Reading mutations at the interface of a nanobody and the protease Prp

The target is the ribosomal processing cysteine protease Prp from Eubacteriales: MTKIRFTLKSGQPVSFLMEGHAGAGLSGNDIVCAALSSAAYMAANTITDVMGVRADAAVSDARFSLSLPDDTPREAIQVMEGLRLHFVQLEDQYPASIQLENTEV

The starting binder is a 124-residue nanobody (VHH): QVQLVESGGGLVQAGGSLRLSCAASGRSISNYLMGWFRQAPGKEREFVAAISAIRGTTYYADSVKGRFTISRDNAKNTVYLQMNSLKPEDTAVYYCAANAFGILTRTESSYDYWGQGTQVTVSS

Residues are numbered sequentially along each chain, without an antibody numbering scheme. All structures and binding outcomes here are predictions, with no measured affinities behind them.

The site on the target comprises a helix bearing Tyr41, Asn45, Thr48, Asp49 and Val50, a loop containing Arg54, and strand residues Asp56 to Val59 and Phe64. The binder's CDR2 gathers around the target's Asp49, hydrogen bonding to it through Ser52 and the backbone of Ala53, Ile54 and Arg55. From CDR3, Phe101 rests on the target's Tyr41, Ile103 lies between helix and strands, and Thr105 and Ser110 hydrogen bond to the strand backbone. Each design mutates the binder and is compared with the current lead, initially this starting sequence.

S52P with A53V, both in CDR2, is predicted to be damaging. The original residues both hydrogen bond to the target's Asp49, and the mutant has no reliable pose. Proline lacks serine's hydroxyl and restricts the backbone, which may disturb the loop, though the valine could also be responsible.

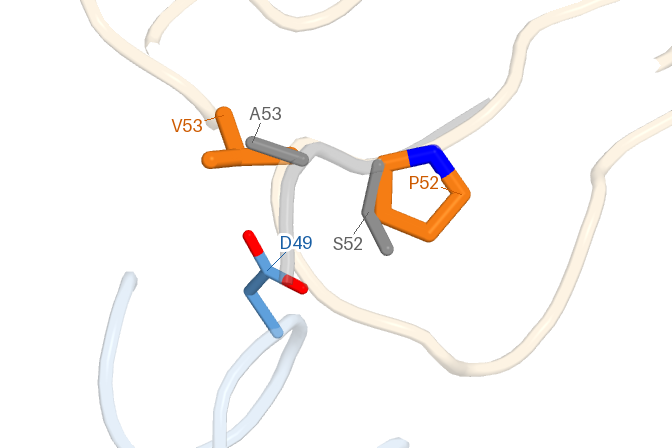
S52P and A53V laid onto the earlier pose at the target's Asp49, with old side chains gray, new ones orange and target residues blue. Throughout, dashed lines are the polar contacts of just the one model drawn; the discussion ignores those that don't recur across predictions.

The CDR3 pair L104I and S110D is predicted to be neutral. Position 104 remains at the fringe of the interface. Asp110 rests against the target's Val59 where serine bonded to its backbone, and the binder's Tyr59 loses a backbone bond to the target's Ala55. Neither hydrogen bond appears essential, and the lead is unchanged.

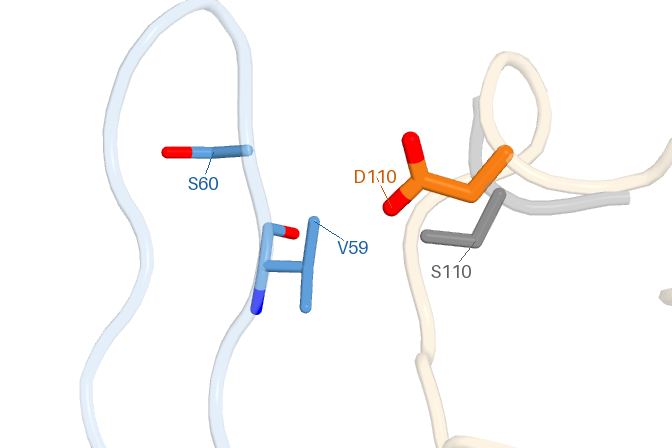
S110D beside the target's Val59 and Ser60.

Combining S52L and I103A leaves predicted affinity about the same. Leu52 touches the target's Asp49 without hydrogen bonding. Ala103 keeps the target's Tyr41 and gains a backbone bond to Asn45, but cannot reach Ala57, Val59 or Phe64. The contacts do not readily explain why these losses cost so little. Neither mutation is kept.

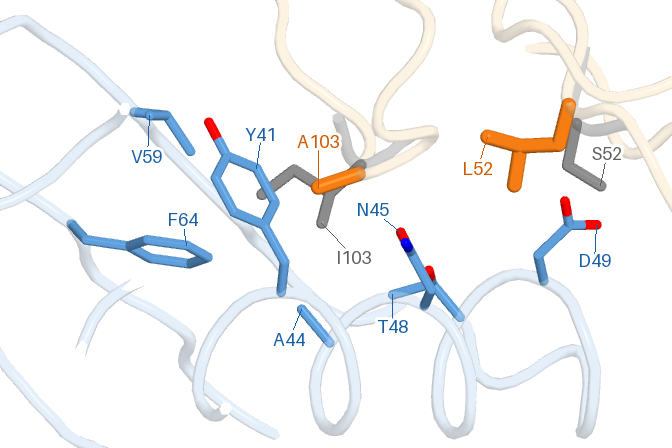
I103A and S52L with target residues including Tyr41, Asn45, Asp49 and Phe64.

F101N and S110H together are predicted to be tolerated, without displacing the lead. The smaller Asn101 only grazes the target's Tyr41, on which phenylalanine rested. His110 trades serine's hydrogen bond for packing against the target's Val59 and Ser60, so gains and losses may cancel.

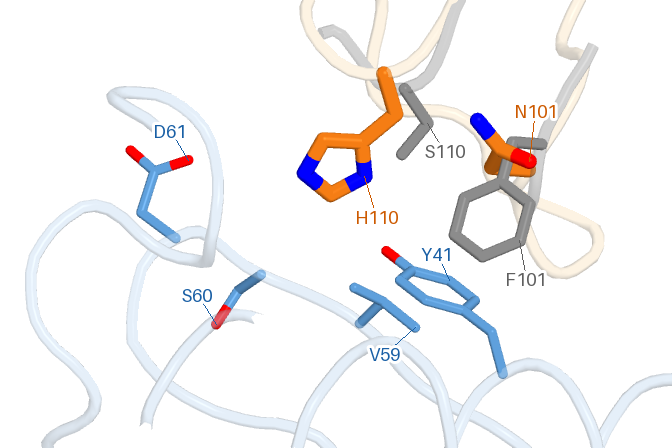
S110H and F101N near the target's Tyr41, Val59, Ser60 and Asp61.

With I54Y in CDR2 and F101H in CDR3, predicted affinity is higher. Tyr54 retains the backbone bond to the target's Asp49, and its broad ring extends the packing to Val50. His101 stays against the target's Tyr41 and adds a backbone bond to Asn45. These gains plausibly outweigh losses elsewhere, including the contact of the binder's Ile103 with the target's Phe64. Both mutations enter the current lead.

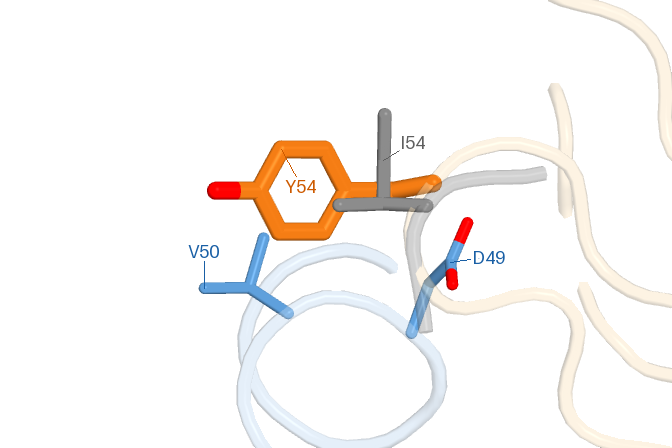
I54Y beside the target's Asp49 and Val50.

G56E plus S109N is predicted to be neutral and is not carried forward. Gly56 only brushes the target's Asp49, and glutamate finds no lasting partner. Position 109 stays on the edge of the target's Val59 and Ser60. Such peripheral side chains probably have little to contribute.

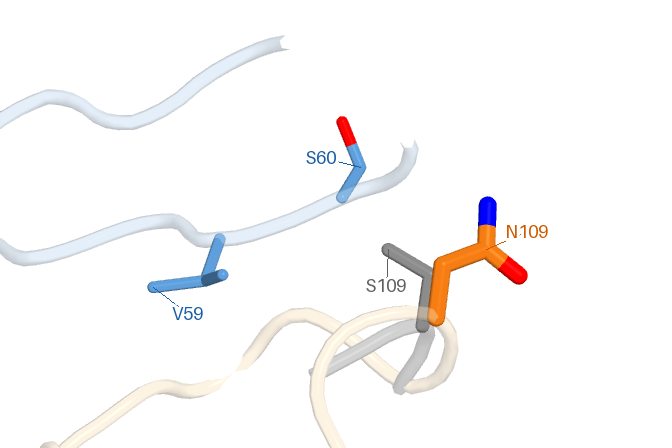
S109N near the target's Val59 and Ser60.

The CDR2 mutations S52D and Y59R are predicted to be strongly deleterious, and no dependable pose emerges. In the lead, Ser52 bonds to the target's Asp49 and Tyr59 lies against the target's Arg54. Each replacement would bring like charges together, so repulsion is a reasonable inference at either position.

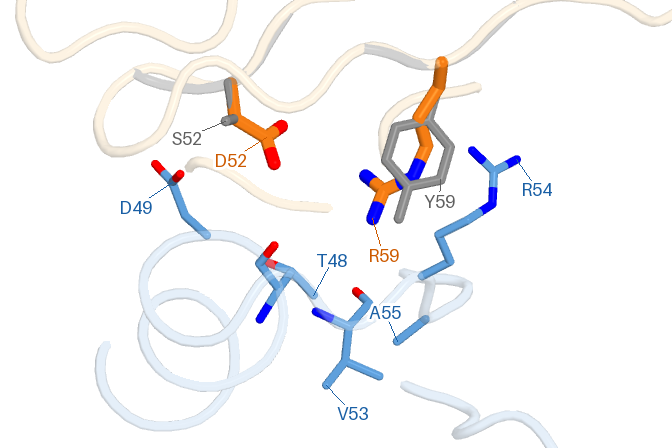
Y59R and S52D laid onto the earlier pose, with target residues including Asp49 and Arg54.

Predicted affinity is lower for G102Q with S109G. Both original CDR3 residues make only glancing contact, Gly102 with the target's Asn45 and Ser109 with Val59 and Ser60. The mutant's placement is uncertain. Glutamine may be too long for the space, or the new glycine may loosen the loop.

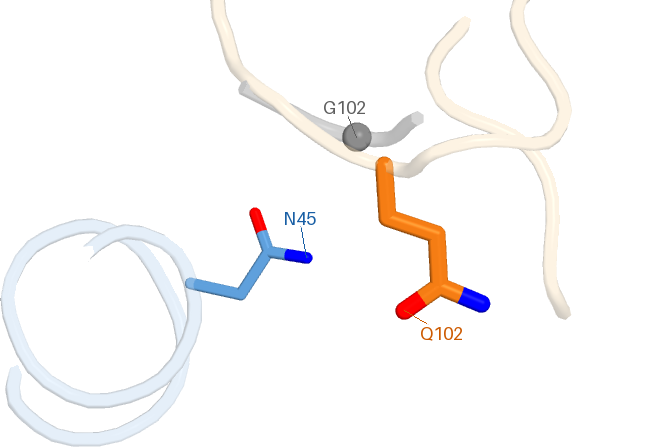
G102Q next to the target's Asn45.

Y54R together with T107D is predicted to be damaging. Tyr54 covers the target's Asp49 and Val50, while Thr107 skims Ala57 and Ala58. Arginine might seem a natural partner for Asp49, but no trustworthy pose supports that pairing. Losing the ring could matter, as could placing an acid near the target's Asp56.

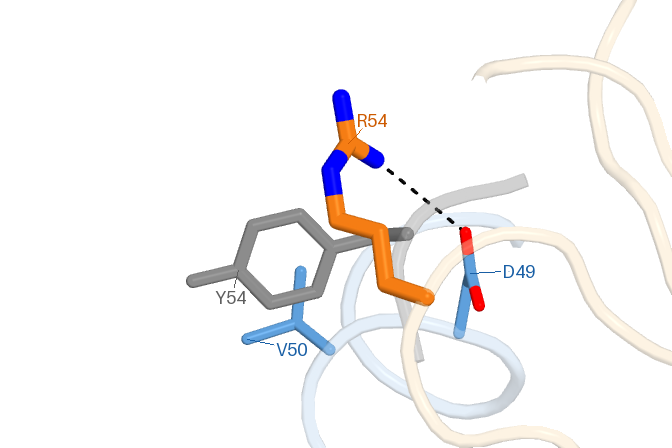
Y54R beside the target's Asp49 and Val50.

For Y54W and G102R, predicted affinity is much lower. Both enlarge a binder residue facing the target's helix, the first at Asp49 and Val50, the second at Asn45. Crowding is plausible, but without a credible pose it cannot be assigned to either.

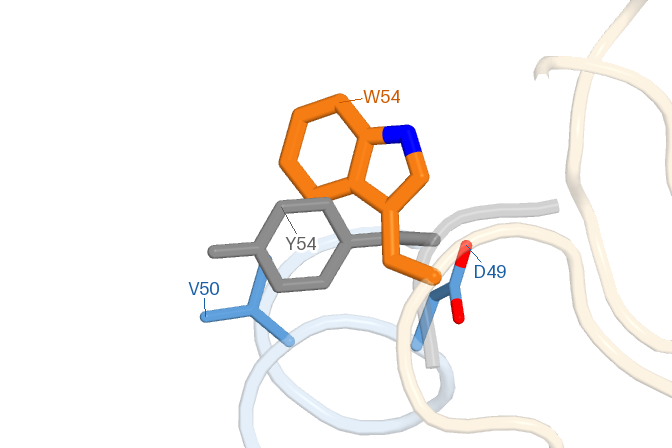
Y54W beside the target's Asp49 and Val50.

The design carrying Y54F and G56F is predicted to be deleterious. Phe54 reproduces tyrosine's contacts with the target's Asp49 and Val50, and Phe56 makes no steady contact. The contacts therefore leave the decline unexplained; the missing hydroxyl or the loss of a flexible glycine might contribute.

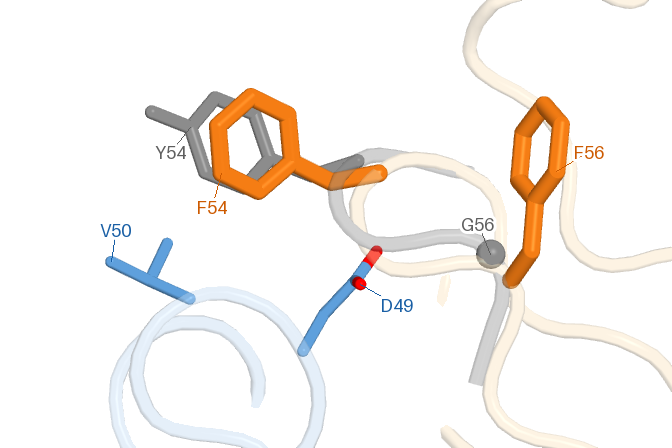
Y54F and G56F with the target's Asp49 and Val50.

G102N and T107Y, both in CDR3, are predicted to be advantageous. Where glycine hardly met the helix, Asn102 hydrogen bonds to the target's Asn45 and Asp49, a role suited to a short amide that both donates and accepts. Tyr107 turns threonine's marginal contact into packing on the target's Ala57 and Ala58 and a hydrogen bond to Asp56. The binder's Ile103 also regains the target's Phe64. The pair shares the credit, and this design becomes the current lead.

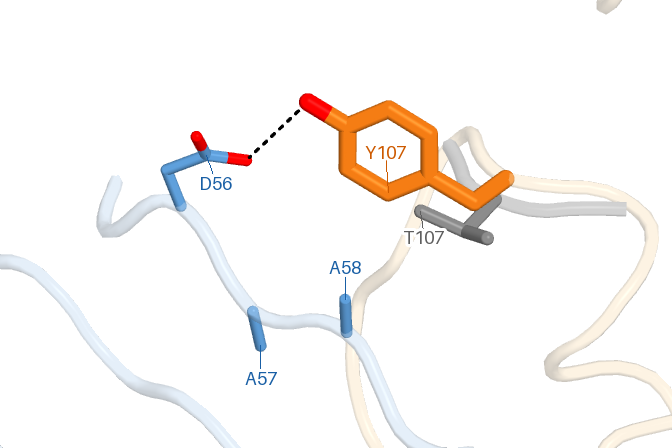
T107Y along the target's Asp56, Ala57 and Ala58.

Introducing A53P and T58S into CDR2 lowers predicted affinity. Ser58 keeps threonine's backbone bond to the target's Arg54. Proline, however, has no backbone NH, and the bond from position 53 to the target's Asp49 disappears. The hydrogen bonds of the binder's Asn102 and Tyr107 go too, suggesting that a disturbance in one loop reaches the other.

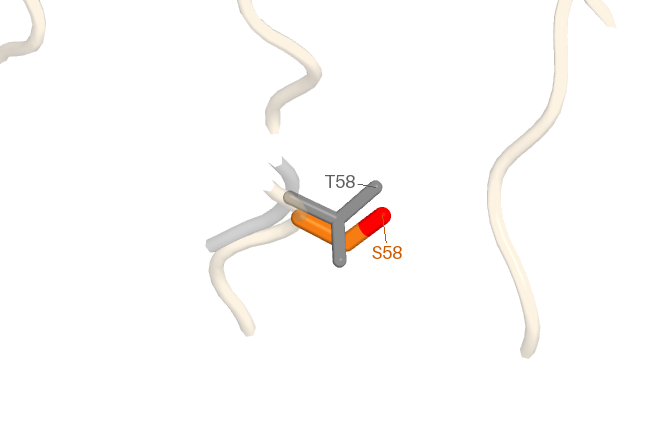
T58S, with no target residue close enough to be drawn.

A53H with I103M is predicted to be severely damaging, leaving the pose unresolved. Ala53 belongs to the backbone cluster around the target's Asp49, and Ile103 fits against Tyr41, Val59 and Phe64. A bulky histidine could distort the former arrangement, or a long, flexible methionine could fit the latter poorly.

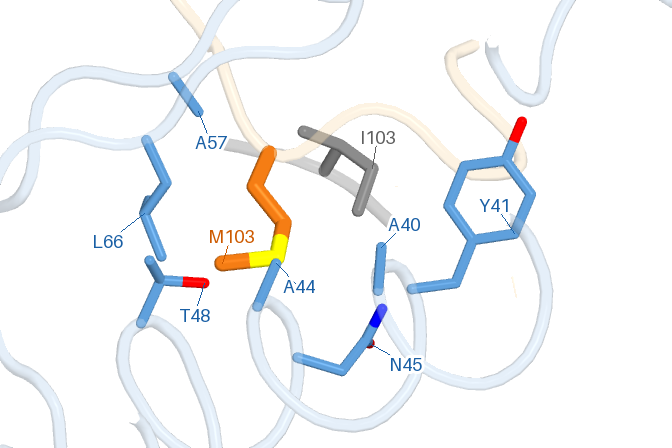
I103M laid onto the earlier pose among target residues including Tyr41, Ala44, Thr48 and Ala57.

Predicted affinity falls sharply with S52D and T105S, and no convincing pose is found. Thr105 bonds to the backbone of the target's Ala57, which serine could in principle also do. Suspicion rests more on Asp52, which would face the target's Asp49 and has now appeared in two heavily penalized designs, although never alone.

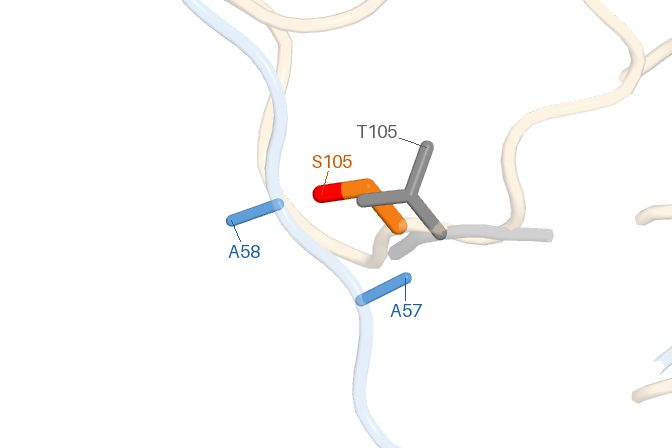
T105S laid onto the earlier pose beside the target's Ala57 and Ala58.

N102H plus Y107A is predicted to be strongly deleterious. His102 only grazes the target's Asn45, giving up asparagine's bonds to it and to Asp49. Ala107 still meets the target's Ala58 but loses Asp56 and Ala57, and the binder's Ile103 and Ser110 no longer pack against the target's Val59. This supports the value of the Asn102 and Tyr107 pair without separating them.

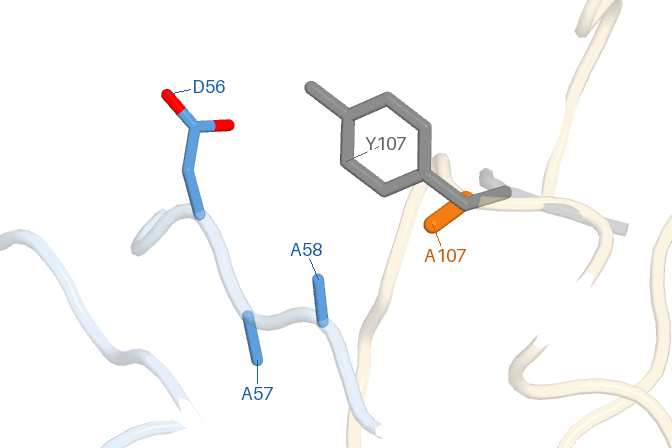
Y107A along the target's Asp56, Ala57 and Ala58.

The CDR3 mutations I103L and S109E are predicted to be beneficial. Leu103 keeps the target's Tyr41, Val59 and Phe64 and adds Ala57 and Ala58, while Glu109 remains peripheral. The binder's Leu104 now settles on the target's Thr48, and Tyr107 on Asp56. Leucine branches farther from the backbone than isoleucine and may fit this hydrophobic patch better, though it is not tested alone. The current lead takes both mutations.

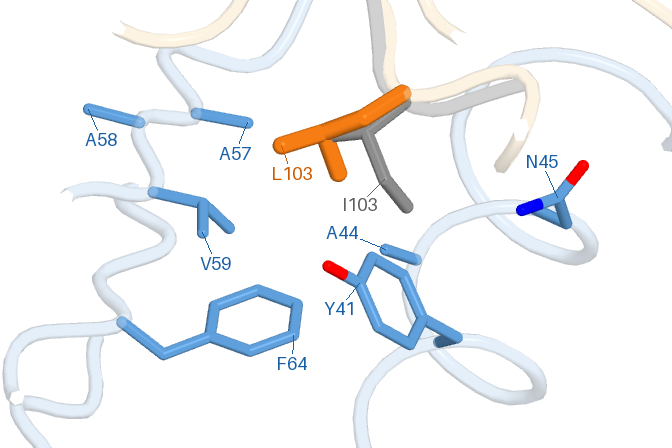
I103L among target residues including Tyr41, Ala57, Val59 and Phe64.

With Y59D and L103V, predicted affinity is far lower. The binder's Asp59 replaces ring packing with a salt bridge to the target's Arg54. The shorter Val103 touches the target's Tyr41 and Ala44 but leaves the strands. The binder's Leu104 also loses the target's Thr48, and Arg106 its salt bridge to Asp56. Lost packing may outweigh the new charge pair, but side-chain length cannot be the whole explanation, since Ala103 was tolerated in an earlier background.

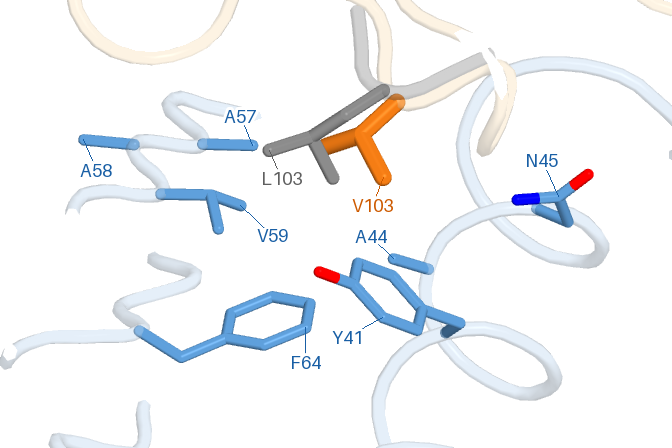
L103V among target residues including Tyr41, Ala44, Val59 and Phe64.

T58S in CDR2 with R106K in CDR3 is predicted to be advantageous. Ser58 loses the backbone bond to the target's Arg54, and Lys106 only brushes Asp56, where arginine formed a salt bridge. The binder's Tyr59 gains a hydrogen bond to the backbone of the target's Thr48, but the contacts do not clearly account for the improvement. Both mutations are kept, which also suggests that proline was the greater problem when T58S accompanied A53P.

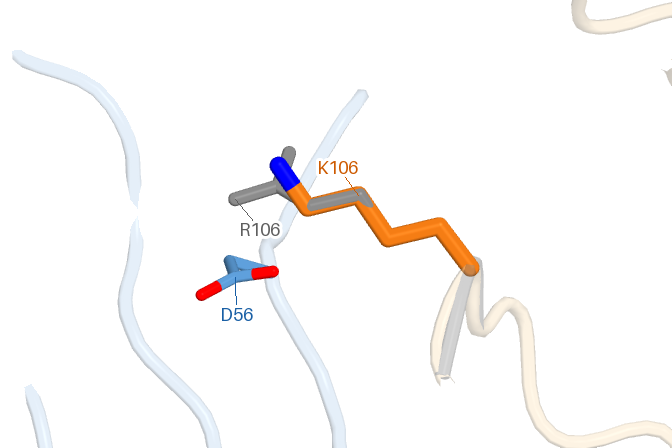
R106K near the target's Asp56.

This design is the best overall, with a confidently modelled interface and a predicted affinity far above the start. It carries I54Y, T58S, F101H, G102N, I103L, R106K, T107Y and S109E: QVQLVESGGGLVQAGGSLRLSCAASGRSISNYLMGWFRQAPGKEREFVAAISAYRGTSYYADSVKGRFTISRDNAKNTVYLQMNSLKPEDTAVYYCAANAHNLLTKYEESYDYWGQGTQVTVSS

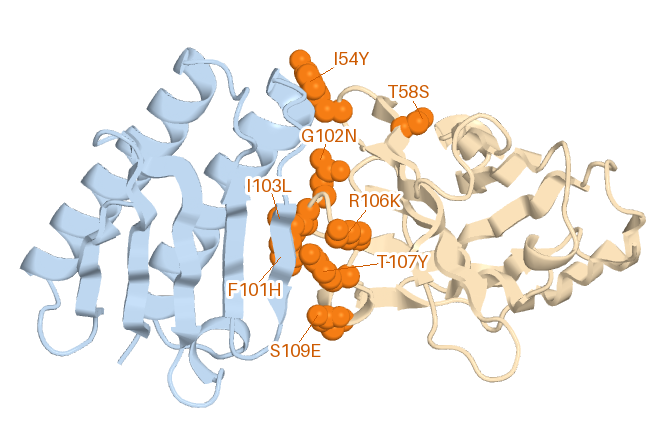
The whole final complex, with the target pale blue, the binder pale orange and side chains that differ from the start as orange spheres.

Against this target, the predictions favor surrounding Asp49 with hydrogen bond donors: the binder's Ser52, the backbone of residues 53 to 55, and a short amide at 102 that also reaches the target's Asn45. They favor tyrosine at binder position 54 over the target's Val50, and histidine at 101 against Tyr41. Along the strands, they favor leucine at 103 against the target's Ala57, Ala58, Val59 and Phe64, tyrosine at 107 for both packing and a bond to Asp56, and Thr105 bonded to the backbone. The binder's Leu104 and Tyr59 add contacts at the target's Thr48, while binder positions 109 and 110 appear more permissive.

The predictions disfavor aspartate at binder position 52, proline at 52 or 53, larger residues at 53, side chains bigger than asparagine at 102, and charged replacements for Tyr59. Because the mutations come in pairs, each preference is an inference. Overall, the modelled interface favors well-fitted packing and neutral hydrogen bonding groups over added salt bridges.